A methionine on one helix of ArsD, a Vibrio repressor of the arsenical resistance operon, sits beside a proline in a largely nonpolar patch flanked by glutamates. That patch is the site for this 93-residue minibinder. All structures and outcomes here are computed, and none has been checked by experiment.

Target: MKAVKIYDPSMCCSSGVCGTDLDQSLVNFSADFTFLKENGADIKRFNLAQEPMAFVENQAVAAFLEAVGEKGLPVTIVDGNIVLTHRYPSREELKSWASIELNEGTKKPMRCCSSSCSC

Starting binder: GRIVAIIEFDPKRKRFYLLYVDSRNRRLIRLLLIILRAIGEQFLRRFRKNRDPRAVVERFRDVISQFPKKFGFKKLSVEDVDDNGNPIFIIYQ

In silico complex, binder last:
Amino acid sequence: MKAVKIYDPSMCCSSGVCGTDLDQSLVNFSADFTFLKENGADIKRFNLAQEPMAFVENQAVAAFLEAVGEKGLPVTIVDGNIVLTHRYPSREELKSWASIELNEGTKKPMRCCSSSCSC
Amino acid sequence: GRIVAIIEFDPKRKRFYLLYVDSRNRRLIRLLLIILRAIGEQFLRRFRKNRDPRAVVERFRDVISQFPKKFGFKKLSVEDVDDNGNPIFIIYQ
């Protein structure tokens, strides 16, 4: 399971409503993020204005932010590596990186009726 | 201690002006400015009326006070206003 971290720009809120404008791509991402997190994904979000030290403490994010500025956000980090900039990931990208383990990943062995007993 | 940077925030223009930076700290102060600009824009846009510079200064102080411990800056000292009422931040090493 890979750790996925999304670094949001300052004017992003987790609900997708920032100020007076509605950003549908942010709304879609926020729903996908919540769904995956509730299903056991190791994913986290940080907002530049609300958690600025998270951006400073990650060397890759800090270097990117210094070079490109806030216009390069959002940034997605997977296991410490930048994999996406300037846009939010799609649901499929998130699922791919988060490596969600579902109940179907634990197949039950098929057992017939005991062969020493009648099937 | 040694002055590292002097930063002015103009809430009317929504801009930070770097009035001075010590050459040894230029990269770190650039990062701090990006963070302060982001916070200032969020604060000014969320509070559209009669923005009080003191509330903005308090938020910046909180952020900058965390910044020195991580990167070896000793302290923030603040001149609250310039001639135009704009906040001035002085960062020491």

At the start, the binder's first helix runs from R27, paired with target E66, through a nonpolar middle to R45, against target M11. Its second helix covers target M53 and V56. Residues belong to the binder unless marked as the target's.

## Design 1

Once R30N, I34L and F67I are adopted, the binder is predicted to bind much more loosely. I34 and F67 rest on target L65 and V56, and R30 grazes target E66. Nonpolar replacements can still fit badly, but no reliable pose emerges to show the cause.

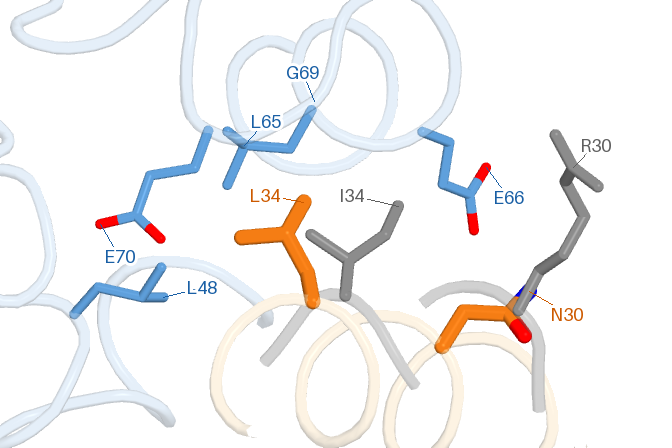
I34L and R30N near target L65 and E66, with old side chains gray, new ones orange and target residues blue. Here and below, any dashes link polar atoms that lie close in one sampled model; a bond that most other predictions lack is treated as absent in the text.

## Design 2

Should L28K, Q42E, F60K and K70Y be adopted, the target is expected to be held more tightly. Y70 reaches target M53, V56 and E57, where lysine met only M53, plausibly because a ring covers more surface. Position 42 trades target S10 and M11 for a hydrogen bond to target Q50. K28 only brushes the target and K60 has no steady contact. All four carry forward as the current lead.

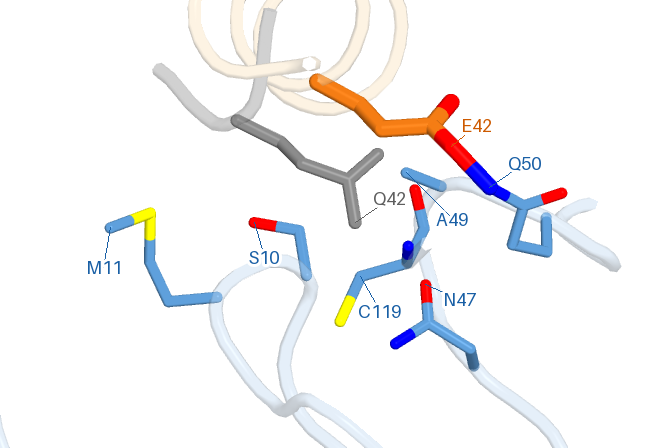
Q42E among target S10, M11, A49 and Q50.

## Design 3

R30N, R59V and Q66E together mark a large predicted regression, with no dependable pose. In the current lead, R59 hydrogen-bonds to the backbone of target A49, which valine's side chain cannot do. Changes beside target E66 and M53 may also contribute.

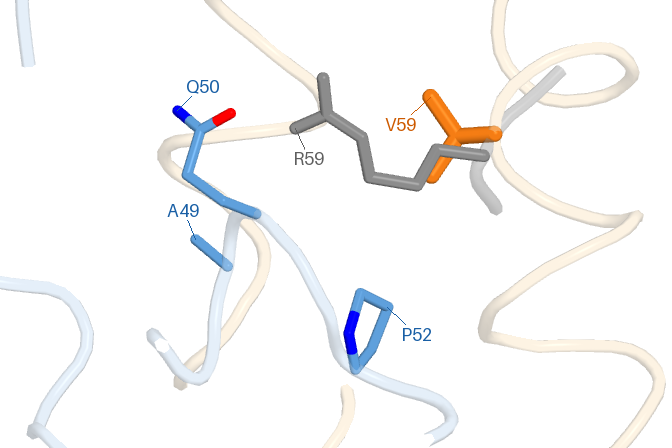
R59V, overlaid on the earlier pose, near target A49, Q50 and P52.

## Design 4

The way I see it, I35L, R46K and Q66E add up to a large loss for predicted binding. L35 and E66 keep their predecessors' contacts, but the binder shifts, K46 leaves target Q50 and R45 leaves target M11. It is unclear which substitution drives this.

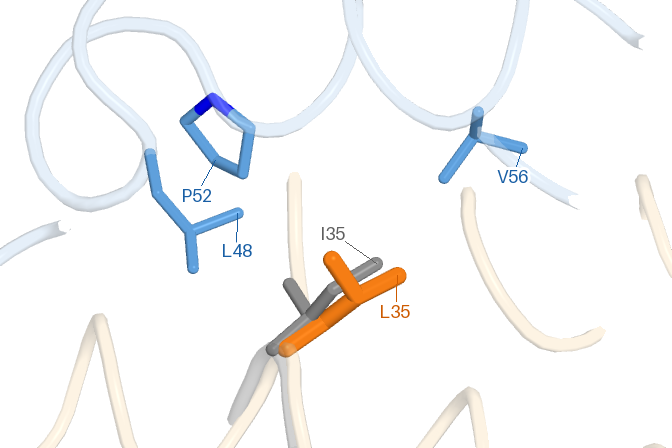
I35L beside target L48, P52 and V56.

## Design 5

The A38D, R45I, R59I, F71Y variant loses much of its predicted affinity and finds no convincing pose. Aspartate puts a charge where alanine meets target L48, which is probably costly. The isoleucines also remove the arginines' hydrogen bonds to the backbone of target S10 and A49.

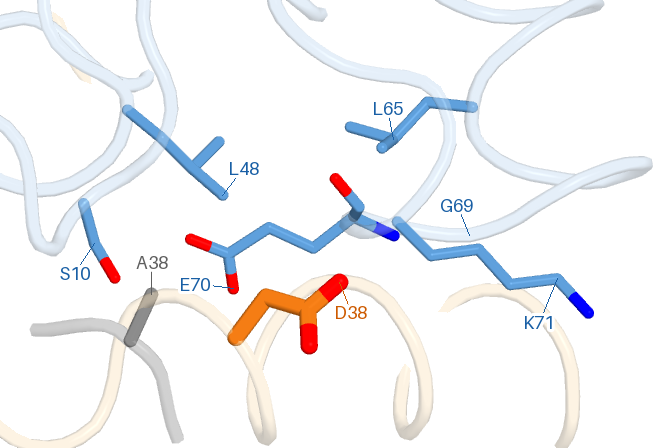
A38D, overlaid on the earlier pose, near target L48, L65 and E70.

## Design 6

With R45M, R48G and K69R, modelled binding appears sharply diminished, and the placement is uncertain. Only R45 had steady contacts, at target S10 and M11. That makes it a suspect, though glycine could also loosen the binder's loop.

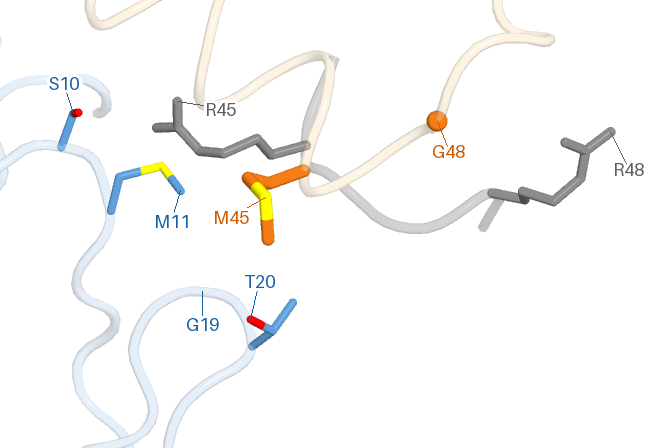
R45M and R48G with target S10, M11 and G19.

## Design 7

Once R30I, E42I, R45Y and R46K are in place, predicted binding is far looser. Isoleucine cannot keep E42's hydrogen bond to target Q50, and R45 is again replaced. Without a trustworthy pose, I cannot divide the blame.

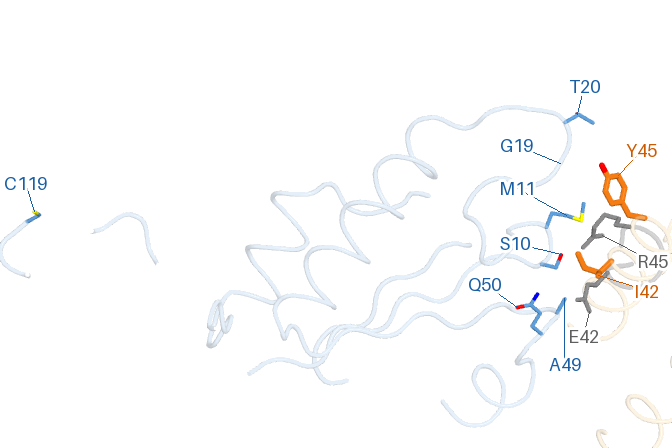
R45Y and E42I near target S10, M11, A49 and Q50.

## Design 8

Should R27S, R30H, F47Q and R59F be adopted, the expected hold is much weaker, with no settled pose. Both arginines near target E66 go, as does R59's backbone hydrogen bond. Losing positive charge beside that glutamate may be part of the cost.

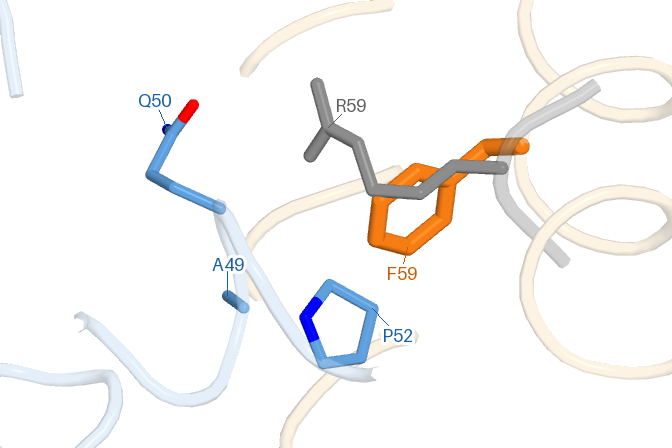
R59F, overlaid on the earlier pose, near target A49, Q50 and P52.

## Design 9

L31P, D62L and Q66A amount to a steep predicted step back, and the binder cannot be placed reliably. L31 lies against target A62, L65 and E66, and proline there could both shrink the contact and distort the helix. Alanine also shortens the side chain meeting target M53.

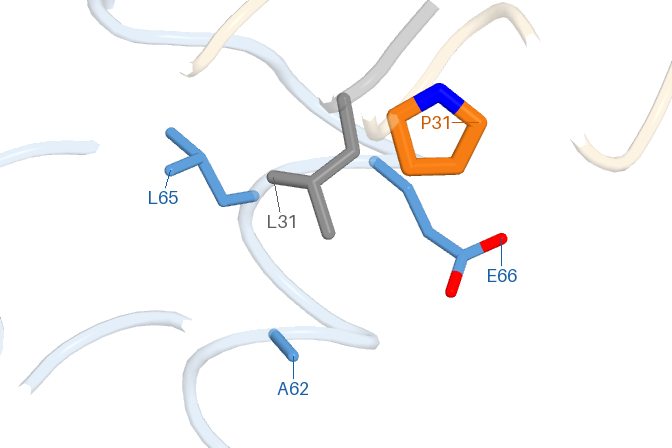
L31P, overlaid on the earlier pose, near target A62, L65 and E66.

## Design 10

I read L31H, I34M, I35L and I39Y as a major loss for computed binding. They remodel the nonpolar face that meets target L65 and P52, adding polarity and bulk. A poorer fit is plausible, but there is no credible pose to inspect.

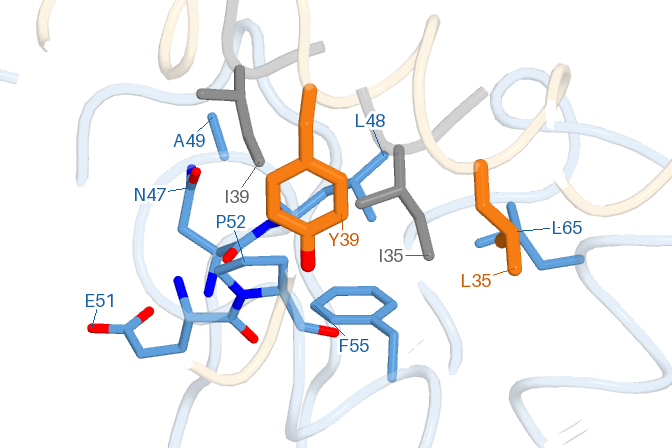
I39Y and I35L, overlaid on the earlier pose, near target L48, A49 and P52.

## Design 11

The K12R, R46K, R59Y variant loses a great deal of predicted affinity. Position 12 stays off the interface and K46 still grazes target Q50, while Y59 drops the bond to the backbone of target A49. That points toward R59, and a new contact between F67 and target M53 does not compensate.

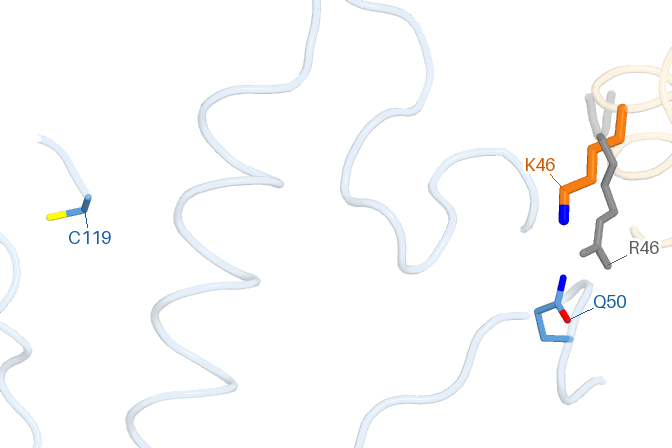
R46K near target Q50 and C119.

## Design 12

With R30D, R45I, R46T and R59Y, predicted binding appears greatly reduced. None of the new side chains holds a steady contact. The binder shifts, with I35 gaining target P52 and V56 while I34 loses target L65. Removing so many arginines probably costs it polar anchoring.

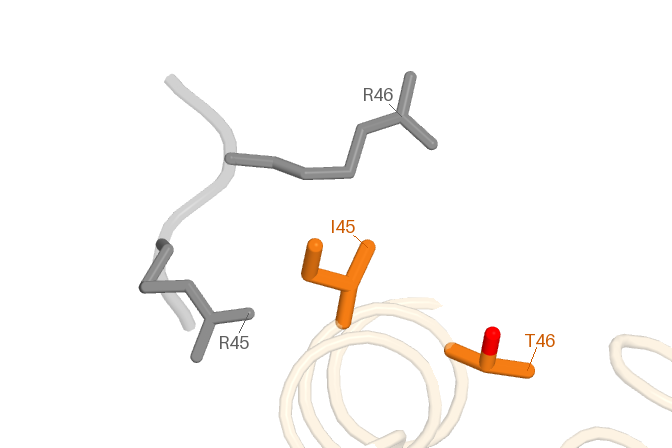
R46T and R45I, with the old binder overlaid on the new pose and no target residue near enough to draw.

## Design 13

Once S23E, R46K and P68I are adopted, the binder is predicted to bind much more tightly. K46 only skims target C13 and Q50, and the other two have no steady contact, so direct contacts explain little. Replacing proline may steady the second helix. Elsewhere, R30 settles against target E66, L31 gains target V56 and I35 gains target P52. All three substitutions join the current lead.

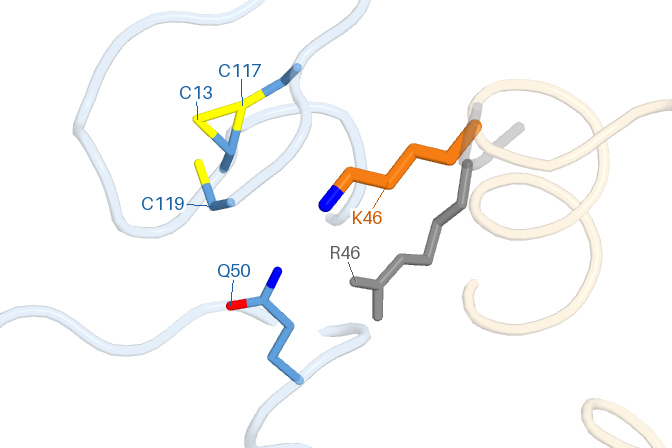
R46K near target C13, Q50, C117 and C119.

## Design 14

Should R27Y, R30L, Y70H and F71L be adopted, the target is expected to be held far more weakly. The salt bridges to target E66 become impossible, and smaller side chains replace the rings over target V56. Either could matter, and no clear pose survives.

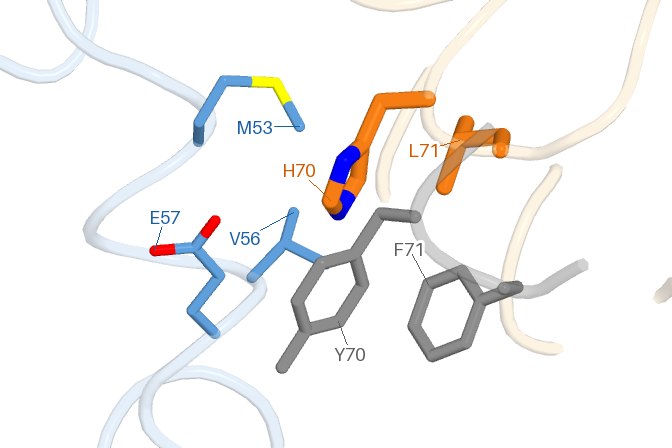
Y70H and F71L near target M53, V56 and E57.

## Design 15

I35L, Q66E and K74R bring no real predicted change, so the current lead stays. L35 still meets target P52, E66 still meets target M53 and R74 remains off the interface, though R30 loses its salt bridge. I35L and Q66E thus look tolerable here, despite their part in design 4.

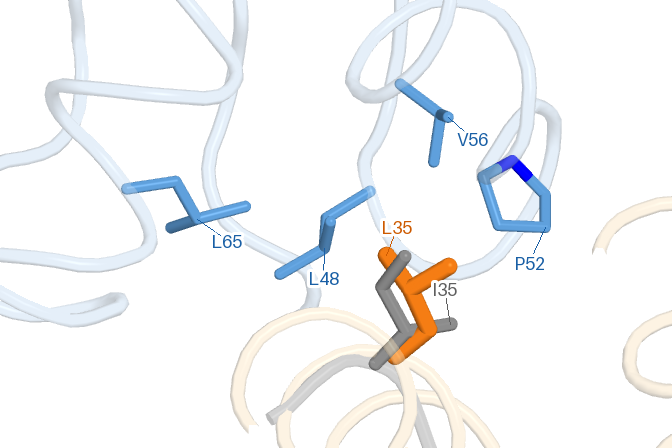
I35L among target L48, P52, V56 and L65.

## Design 16

To me, I34V, I35M and R45Y are a heavy loss for modelled binding. M35 touches more of the target, but the shorter V34 loses target L65 and E66, Y45 moves from target M11 to G19, and R30 releases target E66. Extra contact in one spot seems unable to offset those losses.

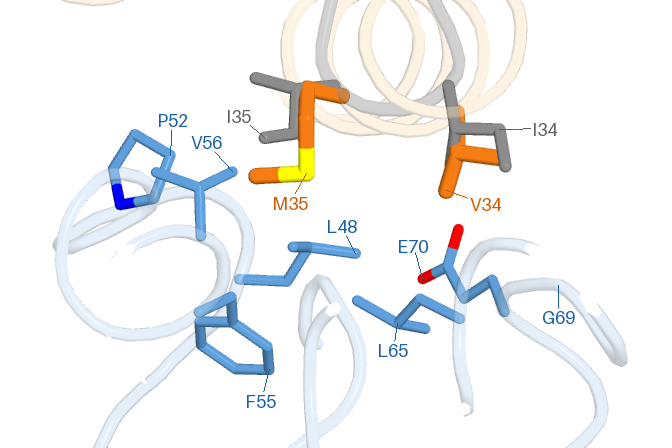
I35M and I34V near target L48, P52, V56 and L65.

## Design 17

The I34P, E42D, R59K variant gives up much predicted affinity. P34 keeps its contacts but may strain the helix. D42 swaps target A49 and Q50 for S10, M11 and E70, the last a like charge. K59 loses arginine's backbone hydrogen bonds to target A49 and Q50, suggesting that charge alone is insufficient.

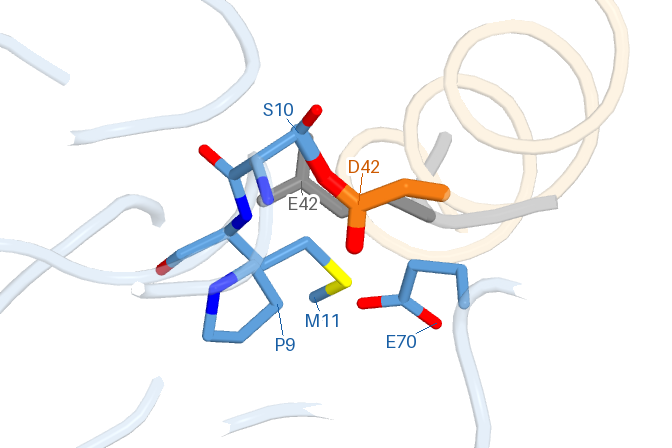
E42D, with the old binder overlaid on the new pose, near target S10, M11 and E70.

## Design 18

With R30Y, E41Q, R45P and R59K, computed binding appears much weaker. Q41 removes a like charge near target E70, but positions 30, 45 and 59 all lose their contacts. Any electrostatic relief is apparently outweighed.

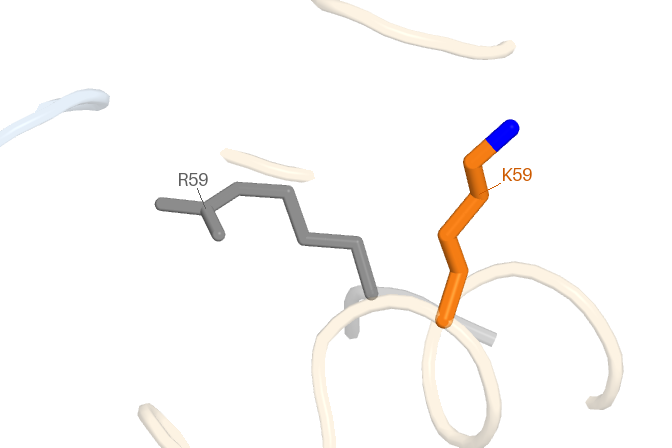
R59K, with the old binder overlaid on the new pose and no target residue near enough to draw.

## Design 19

Once L31Q, I34T and A38E are adopted, predicted binding is far looser, with no reliable pose. All three put polar groups against nonpolar surface, including target V56, L65 and L48, where burying them is likely expensive.

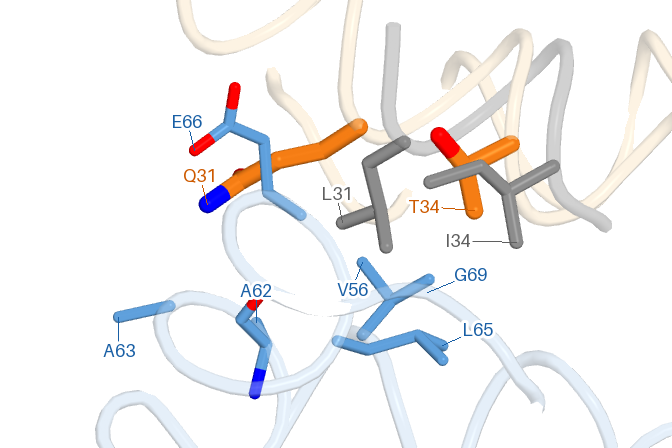
L31Q and I34T, overlaid on the earlier pose, near target V56, A62 and L65.

## What the target favors

Design 13 is the best overall, with a confidently modelled interface and much stronger predicted binding than the start. It carries S23E, L28K, Q42E, R46K, F60K, P68I and K70Y.

Final binder: GRIVAIIEFDPKRKRFYLLYVDERNRRKIRLLLIILRAIGEEFLRKFRKNRDPRAVVERKRDVISQFIKYFGFKKLSVEDVDDNGNPIFIIYQ

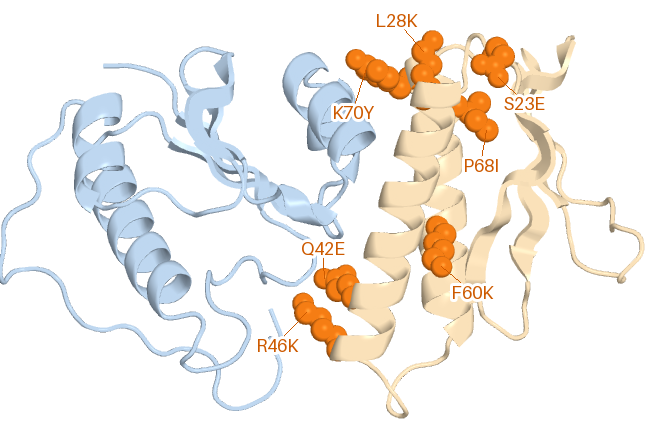
The final complex, with the target pale blue, the binder pale orange and side chains that differ from the start as orange spheres.

Since substitutions always come in groups, individual preferences are inferences. The predictions favor a nonpolar first-helix face: L31 and I34 on target L65, isoleucine or leucine at 35 on target P52, a small A38 on target L48 and I39 on target A49. On the second helix, they favor aromatic F67, Y70 and F71 over target V56, with Y70 also covering target M53.

Around that core, they favor arginines at 27 and 30 by target E66, E42 bonding to target Q50, R45 on target M11 and R59 reaching the backbone of target A49 and Q50. Every design replacing R45 or R59 is predicted to be much worse. Avoid stripping those arginines, putting polar groups into the nonpolar face or adding proline to the contact helices.